The target is the Doc toxin (death on curing protein) from Methylovulum miyakonense: MVNKIYLAQIYFTDLSAYKIRPILVIKELDNDCICLQLTSQYRDNRIKLTNDDLIDGILKTDSLIIVPKNFTLHKTVLKRYIGEIKREKAVDIYKNFCKEIGCNK

The starting antibody Fv is: VH: QVQLQQSGPELEKPGASVKISCKASGYTFTDYDMNWVKQSHGKSLEWIGLIPPFDGRISYNQKFRGKATLTVDKSSSTAYMDLLSLTSEDSAVYFCARQDTNDFSLEYWGSGTPVTVSS VL: DIELTQSPAIMSASPGEKVTMTCSASSSVEVVHWYQQKSGTSPKRWIYDTDTLASGVPGRFSGSGSGNSYSLTISSVEAEDDATYYCQQVYDSPSTFGSGTKVEIK

The site centers on the target strand Lys19 to Arg21 and the neighboring Tyr18. Light-chain CDR3 pairs with the backbone here and forms a salt bridge with target Arg21. Heavy-chain CDR2 covers target Tyr11 and Tyr18, while heavy-chain Phe104 rests against target Leu7, Ile20 and Lys79.

Every structure and binding outcome here is computed rather than measured. Numbering is sequential along each chain, and "the reference" means the best design so far.

## Mutant 1: heavy-chain D103Y

Predicted affinity with D103Y improves over the starting design. In heavy-chain CDR3, Asp103 has no stable partner, whereas Tyr103 lies against target Arg80. An aromatic ring suits arginine's flat, charged end, which plausibly explains the gain. This becomes the reference.

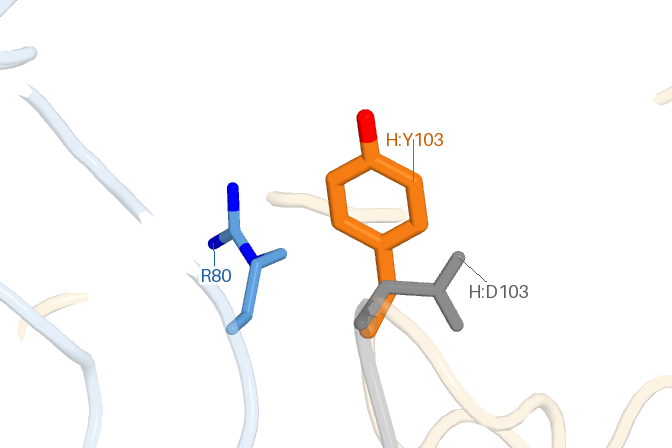
Heavy-chain D103Y beside target Arg80, with the old side chain gray, the new one orange and target residues blue. These views use one predicted model apiece and draw its polar contacts as dashes; the discussion ignores those that don't recur across predictions.

## Mutant 2: heavy-chain D33H

The D33H mutant, set against the reference, is a weaker predicted binder. Asp33 in heavy-chain CDR1 makes no lasting contact, and histidine only grazes target Gln9 and Tyr11. Light-chain Ser93 gains contact with target Ala17 but loses a hydrogen bond to target Tyr18, and light-chain Asp92 leaves target Lys19. The losses seem to outweigh the gains, and the edit is dropped.

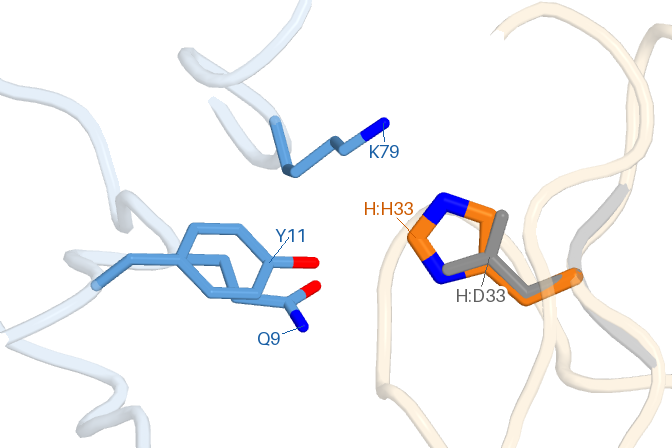
Heavy-chain D33H near target Gln9, Tyr11 and Lys79, with the old binder overlaid on the new pose.

## Mutant 3: heavy-chain F54I + light-chain S93G

Applied to the reference, F54I + S93G is predicted to be about neutral. Heavy-chain Ile54 brushes target Thr76, where phenylalanine had no regular contact. Light-chain Gly93 keeps the backbone pairing with target Tyr18 but gives up serine's other contacts there. The pose shifts, trading contacts such as a salt bridge to target Lys60 for one to target Lys79. The trades apparently cancel, and the reference stays.

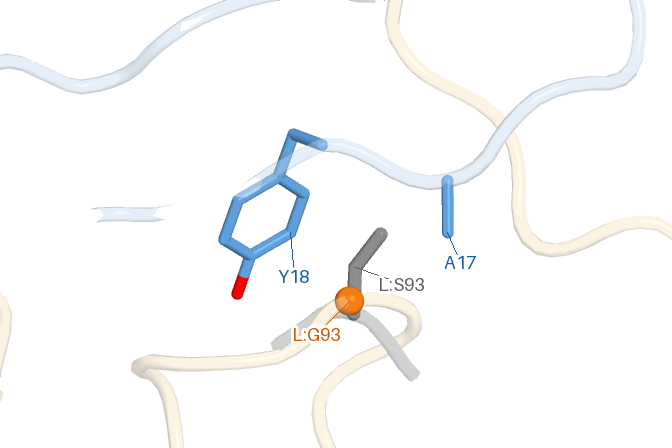
Light-chain S93G beside target Ala17 and Tyr18.

## Mutant 4: light-chain D49S + D51Q

When D49S + D51Q is introduced, predicted binding declines. In the reference, both light-chain CDR2 aspartates form salt bridges with target Lys60. Serine retains a hydrogen bond, while glutamine disengages. Lost charge pairing is the likely cost, and neither edit is kept.

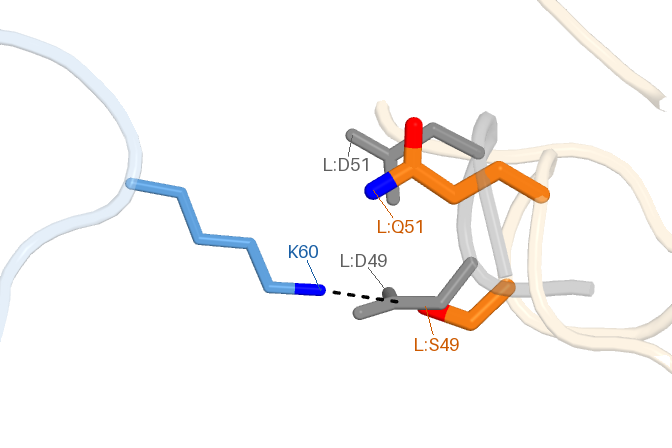
Light-chain D49S + D51Q beside target Lys60.

## Mutant 5: heavy-chain R57W + light-chain D49W

The modelled grip of R57W + D49W loosens. Heavy-chain Trp57 keeps arginine's contact with target Tyr11 and adds target Leu15. Light-chain Trp49 exchanges the salt bridge with target Lys60 for packing against target Leu7, which light-chain Tyr91 no longer touches. Heavy-chain Asn102 also lets go of target Arg80. The added bulk seems not to repay these losses, so the reference stands.

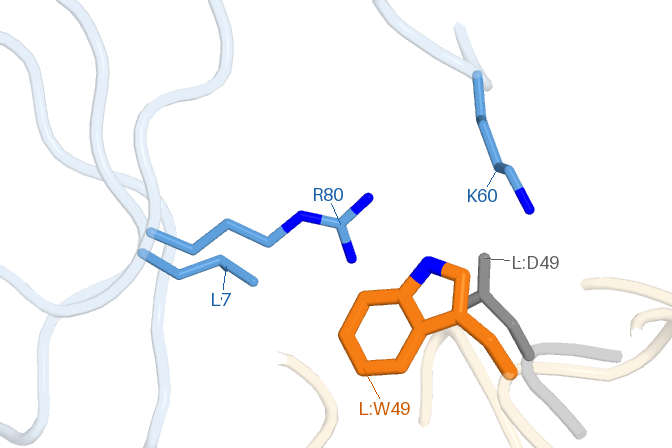
Light-chain D49W among target Leu7, Lys60 and Arg80.

## Mutant 6: heavy-chain F104L + light-chain Y91S

Predicted affinity with F104L + Y91S falls far below the reference. Both original rings lie against target Ile20, with heavy-chain Phe104 also reaching target Lys79 and light-chain Tyr91 reaching target Leu7. The mutant cannot be placed reliably, so lost hydrophobic coverage is only a guess at the cause. The pair is discarded.

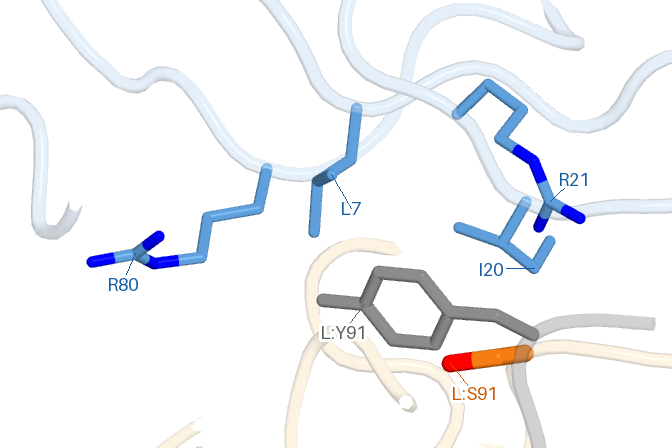
Light-chain Y91S with target Leu7, Ile20, Arg21 and Arg80.

## Mutant 7: heavy-chain D33H + F54I + light-chain Y91R + S93G

This mutant, set against the reference, is a stronger predicted binder. The pose shifts and two idle heavy-chain positions engage: His33 hydrogen-bonds to target Gln9 and Tyr11, and Ile54 meets target His74. Light-chain Arg91 and Gly93 preserve the backbone pairing with target Ile20 and Tyr18. The arginine swaps tyrosine's packing on target Leu7 and Ile20 for contact with target Arg21, despite the like charges.

Heavy-chain Trp47, Pro52 and Arg57 gain contacts, while light-chain Asp49 loses its salt bridge to target Lys60. Three of these edits brought no benefit earlier, which suggests that they depend on the combination, though no single edit can be credited. All four are carried forward.

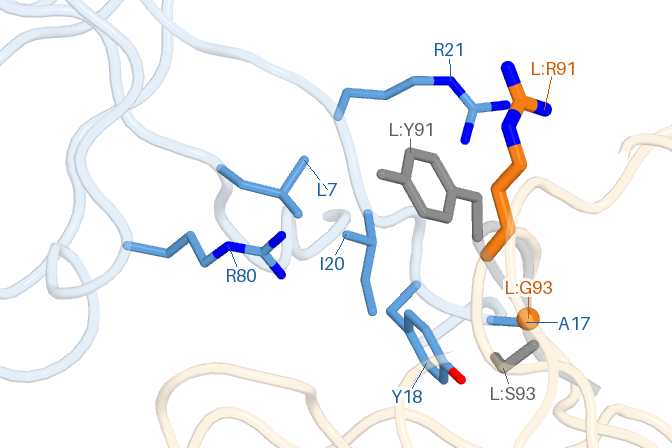
Light-chain Y91R + S93G with target Leu7, Tyr18, Ile20 and Arg21.

## Mutant 8: heavy-chain P52L

Applied to the new reference, P52L strongly disfavors predicted binding. Heavy-chain Pro52 sits against target Tyr11, whereas leucine hardly reaches target Thr76. The pose moves, and heavy-chain His33, Ile54 and Arg57 lose contacts with target Gln9, His74 and Thr72, respectively. That wider disruption probably explains the drop, and the edit is set aside.

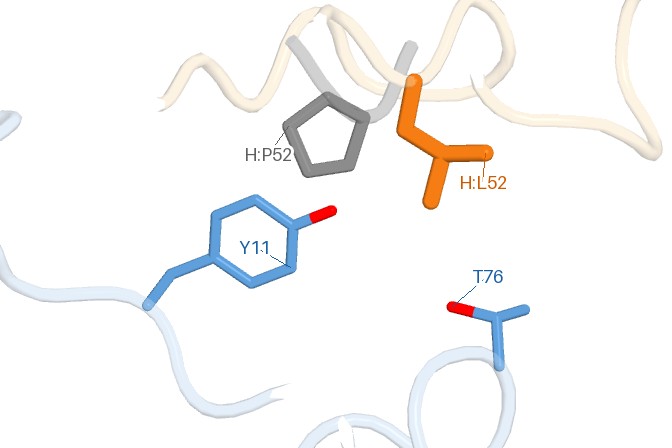
Heavy-chain P52L near target Tyr11 and Thr76.

## Mutant 9: heavy-chain D55N + R57Y + Q99S + light-chain P94I

When these edits enter the reference, predicted binding declines sharply. Heavy-chain Arg57 and Gln99 had supplied hydrogen bonds to target Thr72 and Gln9, while the other two residues made only glancing contact. Losing those bonds may matter, but there is no dependable pose to check. None is kept.

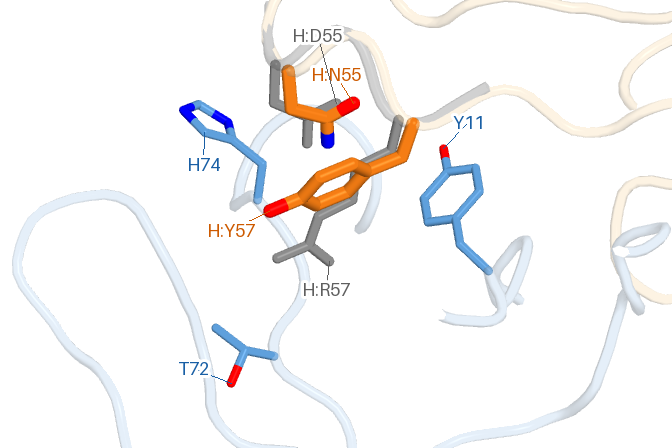
Heavy-chain R57Y + D55N overlaid on the reference pose, near target Tyr11, Thr72 and His74.

## Mutant 10: light-chain S95I

The computed grip of S95I loosens greatly. Light-chain Ser95 only skims target Tyr18, and the mutant has no trustworthy placement, so contacts do not explain the result. A branched side chain might distort light-chain CDR3. Serine stays.

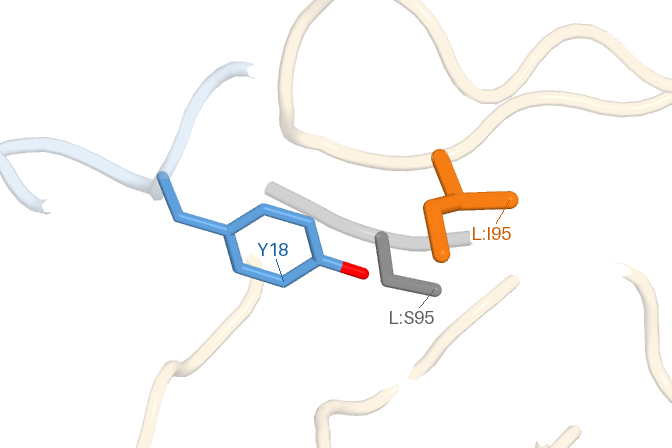
Light-chain S95I beside target Tyr18.

## Mutant 11: heavy-chain G56D + T101P

Predicted affinity with G56D + T101P drops steeply. Heavy-chain Gly56 has no consistent target contact, and heavy-chain Thr101 leans on target Lys79. Removing glycine and adding proline both restrict backbone shape, but without a credible pose the cause remains open. The reference is unchanged.

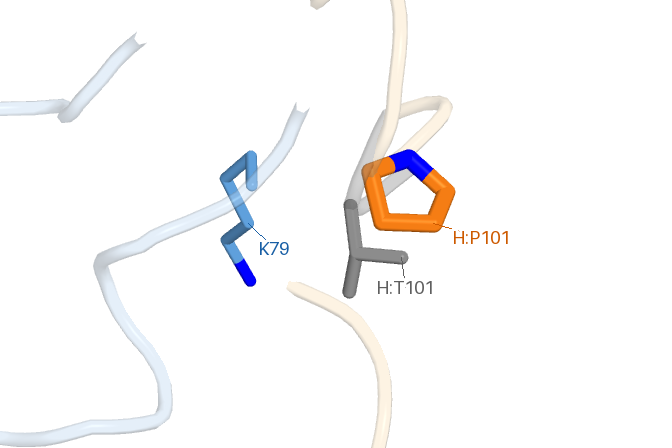
Heavy-chain T101P beside target Lys79.

## Mutant 12: light-chain D49T + V90I

The D49T + V90I mutant is a much weaker predicted binder than the reference. Light-chain Asp49 by now only grazes target Arg80, while light-chain Val90 makes a backbone hydrogen bond to target Tyr18 and touches target Ile20. Isoleucine could crowd that junction, although the mutant's placement is too uncertain to tell. Both edits are dropped.

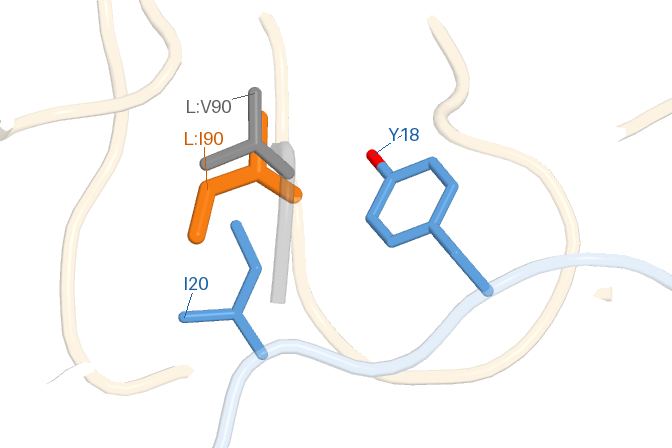
Light-chain V90I overlaid on the reference pose, beside target Tyr18 and Ile20.

## Mutant 13: heavy-chain P52L + T101P

Applied to the reference, P52L + T101P favors predicted binding. Heavy-chain Leu52 packs against target Val77 in place of proline's contact with target Tyr11, and heavy-chain Pro101 maintains contact with target Lys79. Heavy-chain Arg57 adds a hydrogen bond to target Thr72, and heavy-chain Tyr60 pairs backbones with target Ala17.

Since P52L alone does much worse on the same reference, T101P changes its effect, perhaps by shaping heavy-chain CDR3 so that leucine can reach a hydrophobic partner. Both edits are carried forward.

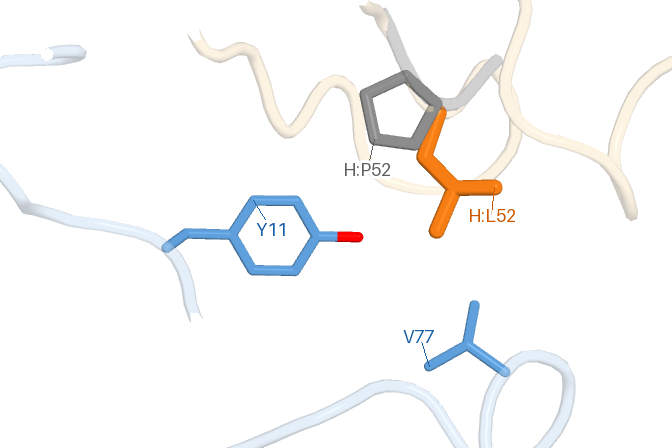
Heavy-chain P52L near target Tyr11 and Val77.

## Mutant 14: light-chain P94W

When P94W is introduced, predicted binding declines steeply. Light-chain Pro94 fits against target Ala17, and the tryptophan mutant finds no reliable pose. A compact, rigid residue may be needed beside the paired backbone. Proline stays.

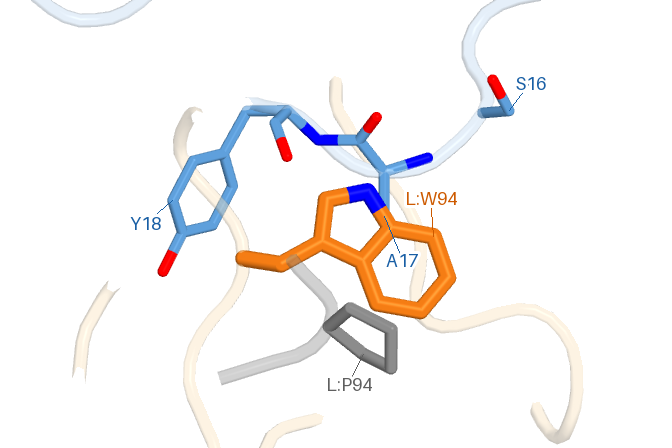
Light-chain P94W overlaid on the reference pose, near target Ser16, Ala17 and Tyr18.

## Mutant 15: heavy-chain L52R + P101F + F104Y + light-chain G93R

The modelled grip of this mutant loosens severely. In the reference, the three heavy-chain residues cover target Val77, Lys79 and the Leu7, Ala8 and Ile20 patch, while light-chain Gly93 pairs with target Tyr18. Extra bulk and charge could upset any of these, but no convincing pose emerges to separate the effects. None is kept.

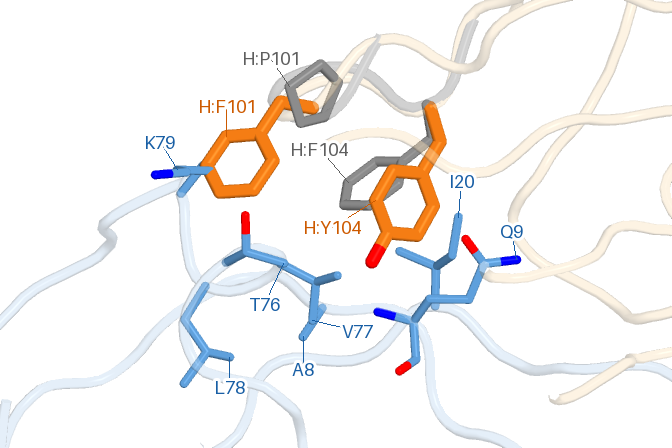
Heavy-chain F104Y + P101F overlaid on the reference pose, near target Ala8, Gln9, Ile20, Val77 and Lys79.

## The resulting design and what the target wants

Mutant 13 is the best overall, with a confidently modelled interface and far better predicted binding than the start. It carries heavy-chain D33H + P52L + F54I + T101P + D103Y and light-chain Y91R + S93G.

Its sequence is: VH: QVQLQQSGPELEKPGASVKISCKASGYTFTDYHMNWVKQSHGKSLEWIGLILPIDGRISYNQKFRGKATLTVDKSSSTAYMDLLSLTSEDSAVYFCARQDPNYFSLEYWGSGTPVTVSS VL: DIELTQSPAIMSASPGEKVTMTCSASSSVEVVHWYQQKSGTSPKRWIYDTDTLASGVPGRFSGSGSGNSYSLTISSVEAEDDATYYCQQVRDGPSTFGSGTKVEIK

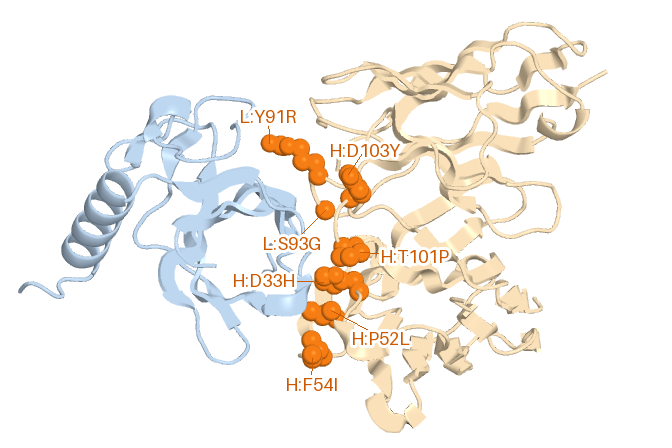
The whole final complex, with the target pale blue, the binder pale orange and side chains that differ from the start as orange spheres.

The predictions favor a light-chain CDR3 whose backbone pairs with target Tyr18 and Ile20, supported by light-chain Asp92 opposite target Arg21 and compact residues at light-chain 90 and 93 to 95.

On the heavy chain, they favor aromatics at 103 for target Arg80 and at 104 for target Leu7, Ala8 and Ile20. Heavy-chain His33, Arg57 and Gln99 provide hydrogen bonds to target Tyr11, Thr72 and Gln9. Aliphatic heavy-chain residues at 52 and 54 cover target Val77 and His74, with Leu52 favored only alongside heavy-chain Pro101.

The predictions argue against bulk at light-chain 94 and 95, and against shrinking heavy-chain 104 and light-chain 91 together. They also caution against judging an edit from one background, since several that disappoint at first belong to the best combination.